# Study Guide: An Antibody Fv Against a Staphylococcus Phage Protein

The target is a phage protein from Staphylococcus, and the binder is an antibody Fv made of a VH and a VL chain.

Target sequence: MKNETLVIQIQDRRYFEETDELGRNYIGYSPDLSDEQIYEAARGFWSLNPSRVFQIDRIFVVYNDRIVLEANLTGLQRIHNGRYYFTGDIINNSEYVGKNIRLNKSQNRVNYIDTLELEDRIY

Starting design, VH and VL: VH: DVKLQESGGGLVQPGGSLKLSCAASGFQLHKYDMSWVRQTPEKRLEWVAYISTSGSFIYYPDTVKGRFTISRDNAKNTLYLQMNSLKEDTAMYYCARQNLIPYSEELMKVWGAGTTVTVSS VL: DIQMTQSPSSLSASLGGKVTITCKASQDVGYELAWYQHKPGKGPRLLIHYASKLYPGIPSRFSGSGSGRDYSFSISNLEPEDIATYYCLQPNDSQTFGGGTKLEIK

The two are predicted to dock like this:
């Protein structure tokens, strides 16, 4: 049964010294990104639990306590031991994008949160 | 030619304050998250502050939270550490550039040579 | 916070020999563990990342292994320039270093 939201917290834009396996030389958020650019910055590489990821309702990408993207999961690829990237469909006209979300402050970028409990944190 | 240079260390009394600077050259500071790390007289390394590229994300361990403040001036290519209420803080202080390494690892790869802070009466 | 227990605190070895240093984490760190070399008057130098990946430009006589909570670092064919203090680092959930290992060449 799907009952959790995958919350991906992205940080400020920062740069690799070499391109990664997705052809990126950066990760993270900057102002004026399109939805597709936010998606590309957020889709990997994460320490994900595949058995748990396949049980999620949706994906939120969060920057500085604001939901900046909503997506569905459509696929998961392993790149290295314990590291993954996902594919997903961007949810256009999301009712959640642009809203704030109350999360615990930590360096953890990947969180699985009960979808109903998370609704109480969105404002 | 990528370099970090710390300055501002010195001798300070308990309860005093000191501000460290870290000048970056050979790269644009605004592209990287930055940290401060200290080496104690016992030769332990301790991370003490982290700041994201824009300054929107800042983290401290409990040992210095509320006493230390990290900041950056990207236009001057300089990182700072304001240290207040000094006590068991004698150490060599390093600034370090957080690098993204393949597989999205974040590690401190570029370091300065350090500046010494001594807290004694 | 994750605790890192590094052993030994010091060791002495002969030129051309091999040494091994260990780090044990208080919880699973999922291969997210790095090894640094530190010499007086310089900043730490990254040697190994992601438990076993040699950082570009680092000689292949350095190696790392491990998983879960238990990690090892080795130097083969010891050279005089390997005199240093070595630290493990886990970068998750606060960046935490091991206690360090001072290497001497006898």
């Amino acid at each position: 049964m799907k009952n959790e939201t995958l919350v991906i917290q992205i940080q400020d834009r920062r740069y690799f010294e070499e391109t990664d396996e997705l052809g990126r030389n950066y990760i993270g958020y900057s102002p004026d990104l399109s939805d597709e650019q936010i998606y590309e910055a957020a889709r990997g590489f994460w320490s994900l639990n595949p058995s748990r990821v396949f049980q999620i309702d949706r994906i939120f990408v969060v920057y500085n306590d604001r939901i900046v993207l909503e997506a569905n999961l459509t696929g998961l690829q392993r790149i290295h031991n314990g590291r993954y990237y996902f594919t997903g469909d961007i949810i256009n006209n999301s009712e959640y994008v642009g809203k704030n979300i109350r999360l615990n402050k930590s360096q953890n970028r990947v969180n699985y949160i009960d979808t109903l409990e998370l609704e109480d944190r969105i404002y | 030619d990528v370099k970090l240079q710390e300055s501002g260390g010195g001798l300070v009394q308990p309860g005093g304050s000191l501000k460290l600077s870290c000048a970056a050259s050979g790269f644009q500071l605004h592209k990287y998250d930055m940290s401060w790390v200290r080496q104690t007289p016992e030769k332990r390394l301790e991370w003490v502050a982290y700041i994201s590229t824009s300054g929107s994300f800042i983290y401290y361990p409990d040992t210095v939270k509320g006493r230390f403040t990290i900041s950056r001036d990207n236009a001057k290519n300089t990182l700072y550490l304001q240290m207040n209420s000094l006590k068991e803080d004698t150490a060599m202080y390093y600034c370090a550039r957080q690098n993204l390494i393949p597989y999205s690892e974040e590690l401190m790869k570029v370091w300065g040579a350090g500046t010494t802070v001594t807290v004694s009466s | 916070d994750i605790q890192m227990t590094q052993s030994p605190s010091s060791l002495s070895a002969s030129l051309g020999g091999k040494v091994t240093i260990t780090c044990k984490a208080s919880q699973d760190v999922g291969y997210e563990l790095a090894w640094y070399q530190h010499k007086p008057g310089k900043g730490p130098r990254l040697l190994i990342h992601y438990a076993s990946k040699l950082y570009p430009g680092i000689p292949s006589r350095f190696s790392g292994s491990g998983s879960g909570r238990d990690y090892s670092f080795s130097i083969s064919n010891l050279e005089p320039e390997d005199i240093a203090t070595y630290y493990c680092l886990q970068p998750n959930d606060s960046q935490t270093f091991g206690g360090g290992t001072k290497l001497e060449i006898k």

Every structure here is a computed model, and every rise or fall in binding is a prediction, not a laboratory measurement. Binder residues are numbered sequentially along each chain.

## The Outer Part of CDR-H3

What happens if two neighbors in CDR-H3 of VH change together, P to K at position 102 and E to Q at position 105? In the starting design, which serves as the first template, P102 has no lasting contact with the target, and E105 only brushes the target's R83.

The pair is predicted to bind more tightly, so both changes are carried forward. K102 now grazes the target's E21, and Q105 still lies lightly against R83. Nearby, the backbone of VH Y103 gains hydrogen bonds to E21 and R83. One likely reason is charge: a lysine suits the neighborhood of an acidic E21, and Q105 removes a negative charge. The two changes came together, so neither can claim the gain.

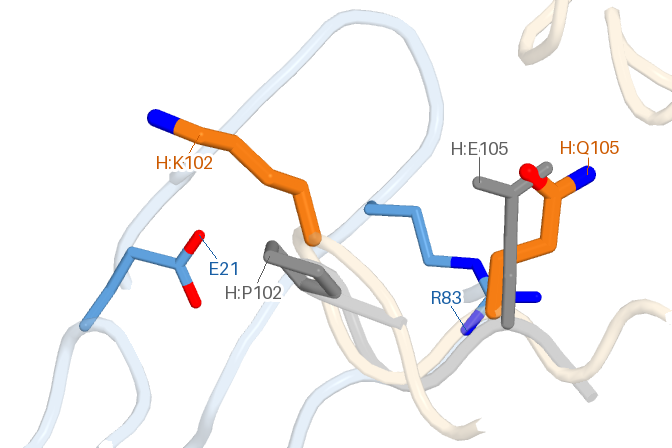
VH changes P to K at position 102 and E to Q at position 105 beside target residues E21 and R83, with old side chains gray, new ones orange and the target blue. Here and below, any dashes link polar atoms that lie close in one sampled model; the text follows the consensus of the predictions, so the two can differ.

## CDR-H2 and the Start of CDR-H3

Can three adjacent CDR-H2 residues of VH be exchanged at once: S to T at position 52, T to R at position 53, and S to A at position 54? In the template, S52 and S54 both hydrogen-bond to the target's D12, S54 with its backbone as well as its side chain. T53 uses its side chain to reach the backbone of the target's R13, and rests against R14.

The triple change is expected to reduce affinity greatly, and the template stays as it was. The model finds no dependable placement for the altered binder, so its new contacts can't be read. A plausible contributor is R53, which brings a positive charge toward the target's R13 and R14, but the round doesn't separate the three changes.

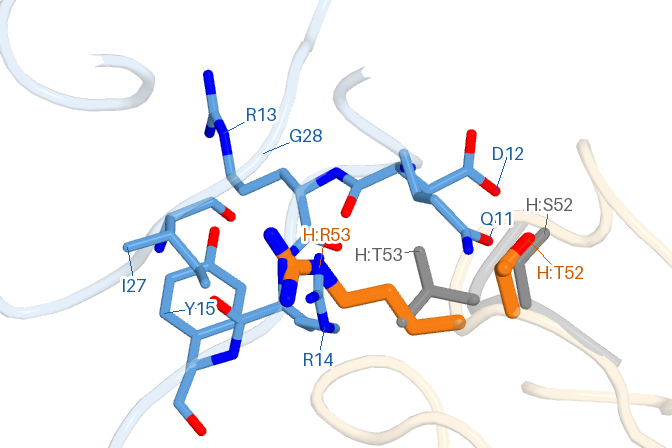
VH changes S to T at position 52 and T to R at position 53, laid onto the earlier design's pose near target residues D12, R13 and R14.

Now a single change: what does N to Y at position 99 of VH do? N99 sits in CDR-H3 and lightly touches the target's E17.

The variant is expected to be a far weaker binder, and the template is kept. Again the model can't place the complex reliably, so there are no trustworthy new contacts to explain the loss. Size is a reasonable suspect, since tyrosine is much larger than asparagine.

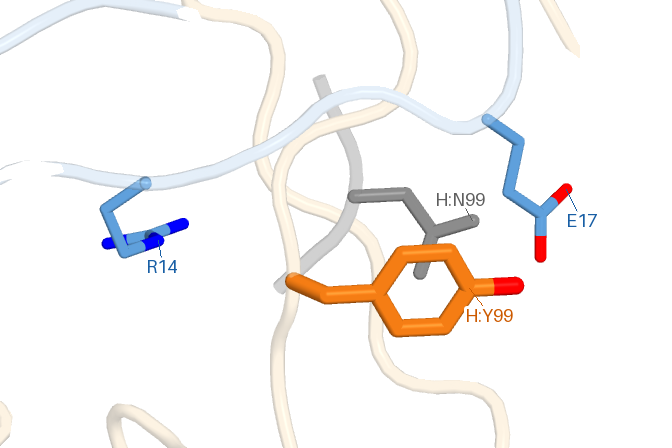
VH change N to Y at position 99, shown near target residues R14 and E17.

What if three separated VH positions change: F to Y at 57, N to K at 99, and S to W at 104? F57 lies against the target's Q11, D12, Y63 and N64. N99 just reaches E17. S104 hydrogen-bonds to R24 and to the backbone of F45, and also rests on F45.

The modelled interaction gets much weaker, so none of the three is kept. No credible pose emerges to show where the new side chains go. All three replacements are larger than the originals, and added bulk, above all tryptophan for serine, may be hard to accommodate. The blame can't be divided among them.

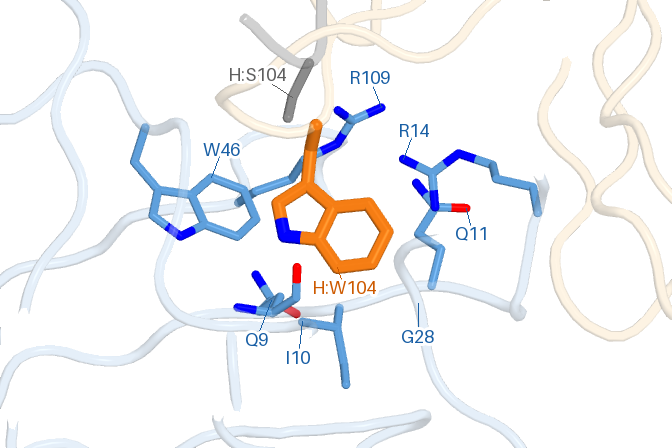
VH change S to W at position 104, laid onto the earlier design's pose near target residues R14, W46 and R109.

How does the site respond to S to K at position 54 of VH, with nothing else altered? S54 makes its two kinds of hydrogen bond, backbone and side chain, to the target's D12.

Predicted affinity is essentially unchanged, and the template remains in place. K54 keeps the backbone hydrogen bond to D12 and lies against that residue. Elsewhere, VH Y50 gains a hydrogen bond to R14, and S56 gains hydrogen bonds to D12. The surviving backbone bond, together with a positive charge beside an acidic residue, may offset the lost serine side-chain bond.

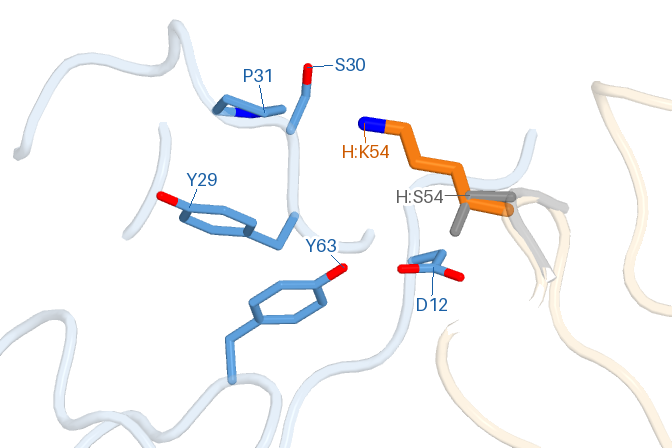
VH change S to K at position 54, shown with target residues D12 and Y63.

## Across Both Chains, Then Back to VH

Three loops change next: D to E at position 33 of VH, S to G at position 104 of VH, and N to H at position 92 of VL. What should we expect? D33 forms a salt bridge with the target's R14, S104 holds R24 and F45 as before, and VL N92 has no settled contact.

The combination is predicted to bind far more weakly, and the template stands. E33 keeps the salt bridge to R14, while H92 merely skims S47. G104 loses the contacts with R24 and F45, leaving a faint touch on R83, and VH K31 lets go of Y15. Glycine has no side chain with which to replace serine's contacts, which probably hurts, though the three changes aren't separated.

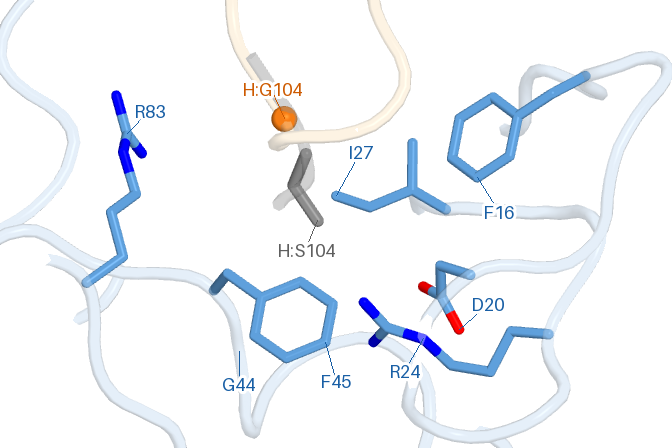
VH change S to G at position 104, shown near target residues R24, F45 and R83.

Is one large aromatic as good as another at position 103 of VH? The change is Y to W. Y103 lies across the target's E21, I79, H80 and R83, and its backbone hydrogen-bonds to E21 and R83.

The change is expected to reduce affinity sharply, so tyrosine stays. W103 still covers I79 and H80 and reaches F45, but the contacts with E21 and R83 are gone. VH K31 also loses Y15, and VH R97 loses its salt bridge with E17. Tryptophan's greater size may shift the loop enough to disturb these neighbors.

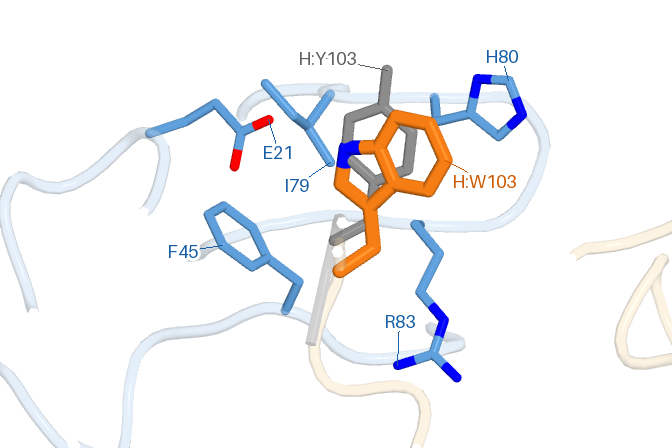
VH change Y to W at position 103, shown with target residues E21, F45, H80 and R83.

Could a charge do the work of an aromatic ring at position 57 of VH, with F to E? F57 covers the target's Q11, D12, Y63 and N64.

The variant is expected to be a weaker binder, and phenylalanine is retained. E57 forms a salt bridge with the target's R109, and VH Y50 and S56 pick up hydrogen bonds to Q11 and D12. These gains apparently don't repay the loss of the broad aromatic contact; a negative charge near D12 may also be unwelcome.

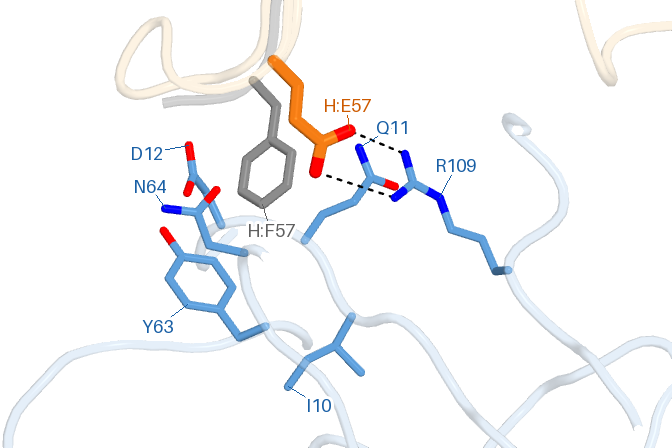
VH change F to E at position 57, shown with target residues D12, Y63 and R109.

What follows from two VH changes, S to T at position 56 and S to D at position 104? S56 only skims the target's D12 and Y63, while S104 bonds to R24 and the F45 backbone and rests on F45.

The modelled interaction gets weaker, and neither change is adopted. T56 now lies against N64, but D104 holds nothing on the target. VH Y103 also loses its backbone hydrogen bond to E21. The vacated contacts at position 104 are the likelier cause, although the pair was never split.

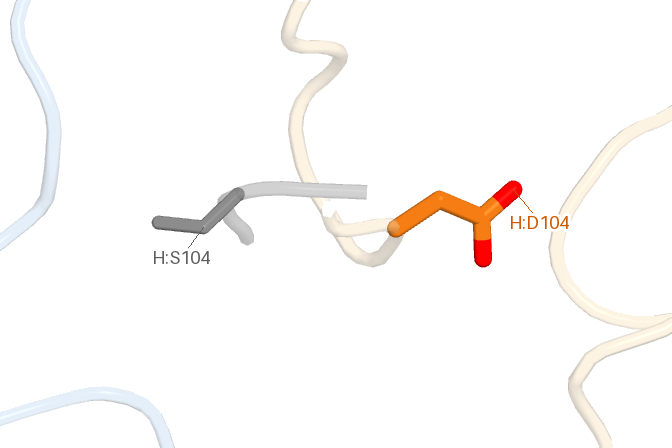
VH change S to D at position 104, with the old binder laid onto the new pose and no target residue close enough to be drawn.

## CDR-L3 of VL

What does S to Y at position 94 of VL offer? S94 barely meets the target's Q107.

This single change is expected to enhance affinity, and it joins the template. Y94 now lies firmly against Q107. VH Y103 gains a hydrogen bond to H80 while losing its backbone bond to R83. The larger aromatic surface probably makes better use of Q107 than a small serine could.

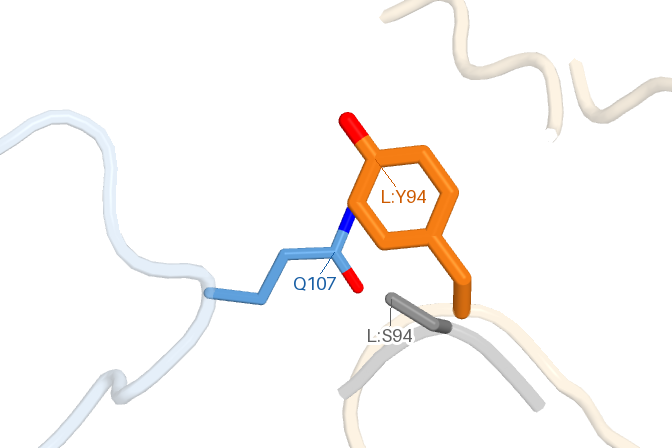
VL change S to Y at position 94, shown with target residue Q107.

Suppose Y becomes S at position 32 of VH while D becomes L at position 93 of VL. What is lost or gained? Y32 rests on the target's E17, and D93 has no steady partner.

The double change is predicted to bind much more weakly, and the template is unchanged. S32 no longer reaches the target. L93 does cover Q107 and N108, but VH K31 loses Y15, and VH S52 no longer rests on D12. Replacing a large aromatic with a small serine likely costs contact on the VH side; how much L93 contributes is unknown.

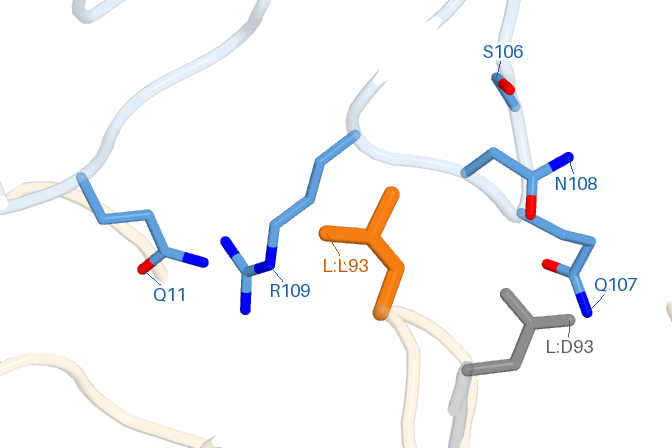
VL change D to L at position 93, shown with target residues Q107, N108 and R109.

## CDR-H2 Together With Position 100

How do two VH changes fare together, Y to W at position 59 and L to S at position 100? Y59 lightly touches the target's Q11, whereas L100 lies among R14, Y15, F16 and I27.

The pair is expected to be a weaker binder, so the template keeps both original residues. W59 sits more fully on Q11, but S100 retains only F16. VH Y103 and S104 lose hydrogen bonds as well. A small polar serine is probably a poor match for the nonpolar surface of F16 and I27, though W59 isn't cleared of blame.

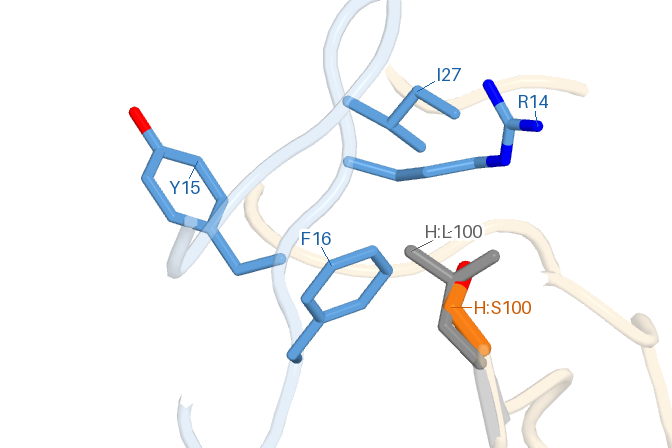
VH change L to S at position 100, shown with target residues R14, Y15, F16 and I27.

What about three VH changes: S to A at 54, S to T at 56, and L to V at 100? S54 bonds to D12 through backbone and side chain, S56 skims D12 and Y63, and L100 covers R14, Y15, F16 and I27.

The trio is predicted to bind more tightly and becomes part of the template. A54 keeps its backbone bond to D12. T56 hydrogen-bonds to D12 and Y63 and rests on N64. V100 holds F16 and I27 but gives up R14 and Y15. The new contacts of T56 may outweigh those losses, while valine stays nonpolar where that seems to matter. No single change can be credited.

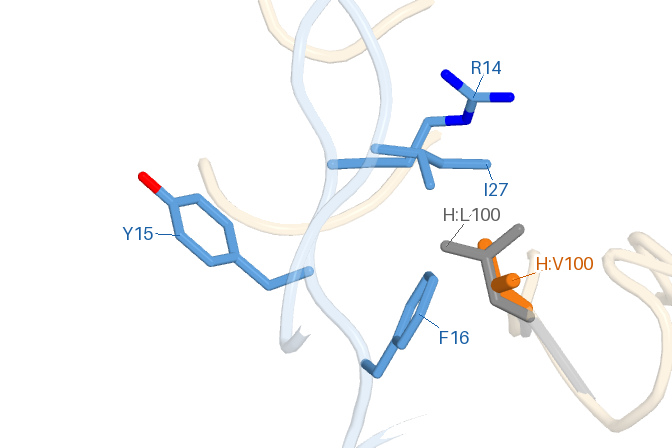
VH change L to V at position 100, shown with target residues R14, Y15, F16 and I27.

## CDR-L1 of VL

Does Q to D at position 27 of VL matter? Q27 just grazes the target's Q107.

Predicted binding stays about the same, and the template is left alone. D27 has no settled contact with the target. So little was touching before that there was probably little to lose.

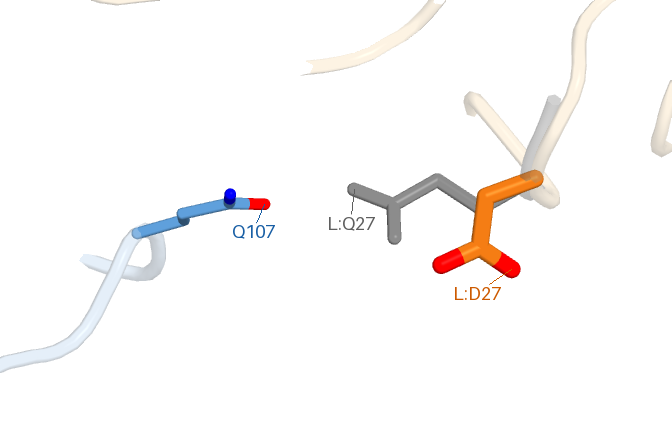
VL change Q to D at position 27, shown with target residue Q107.

## What This Target Wants From a Binder

The best design overall is the template set by the round with A54, T56 and V100. It also carries K102 and Q105 in VH and Y94 in VL, and is expected to be a much stronger binder than the starting design.

Best design, VH and VL: VH: DVKLQESGGGLVQPGGSLKLSCAASGFQLHKYDMSWVRQTPEKRLEWVAYISTAGTFIYYPDTVKGRFTISRDNAKNTLYLQMNSLKEDTAMYYCARQNVIKYSQELMKVWGAGTTVTVSS VL: DIQMTQSPSSLSASLGGKVTITCKASQDVGYELAWYQHKPGKGPRLLIHYASKLYPGIPSRFSGSGSGRDYSFSISNLEPEDIATYYCLQPNDYQTFGGGTKLEIK

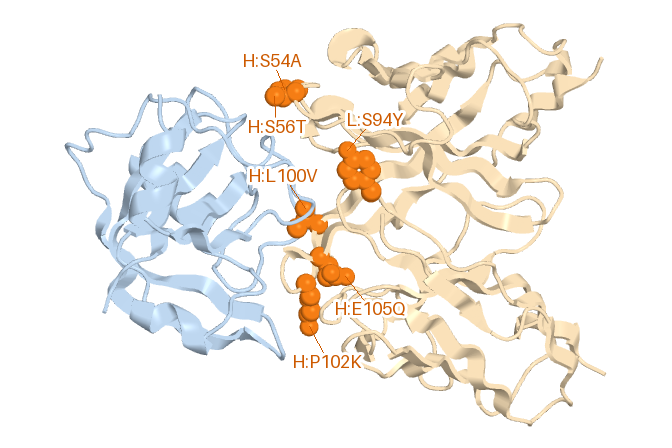
The whole complex of the best design, target pale blue and binder pale orange, with side chains that differ from the start as orange spheres.

The predictions favor acidic side chains facing the target's arginines. In the best model, VH D33 and E106 pair with R14, VL E32 pairs with R83, and VL D93 pairs with R109. VH R97 answers the acidic E17. Most of these were never tested alone, so their importance is read from the contacts.

Around D12, the predictions favor a compact CDR-H2. Position 54 tolerates K alone and A in a successful combination, perhaps because the backbone bond persists. T56 appears in one weaker and one stronger combination, so its value depends on its company or remains unproven. Arginine at 53 is best treated with caution.

Aromatics suit three places: F57 over Q11, D12, Y63 and N64; Y103 over E21, I79, H80 and R83; and VL Y94 on Q107. They aren't interchangeable, since W at 103 is predicted to be far worse. At VH 100, a nonpolar residue such as L or V looks safer than S.

Finally, the predictions favor keeping N99 and S104 in VH. Both larger residues tried at 99 did badly, Y on its own and K in a combination. At 104, W, G and D all appeared in weaker combinations, which suggests, without proving, that serine's small polar side chain fits best beside F45.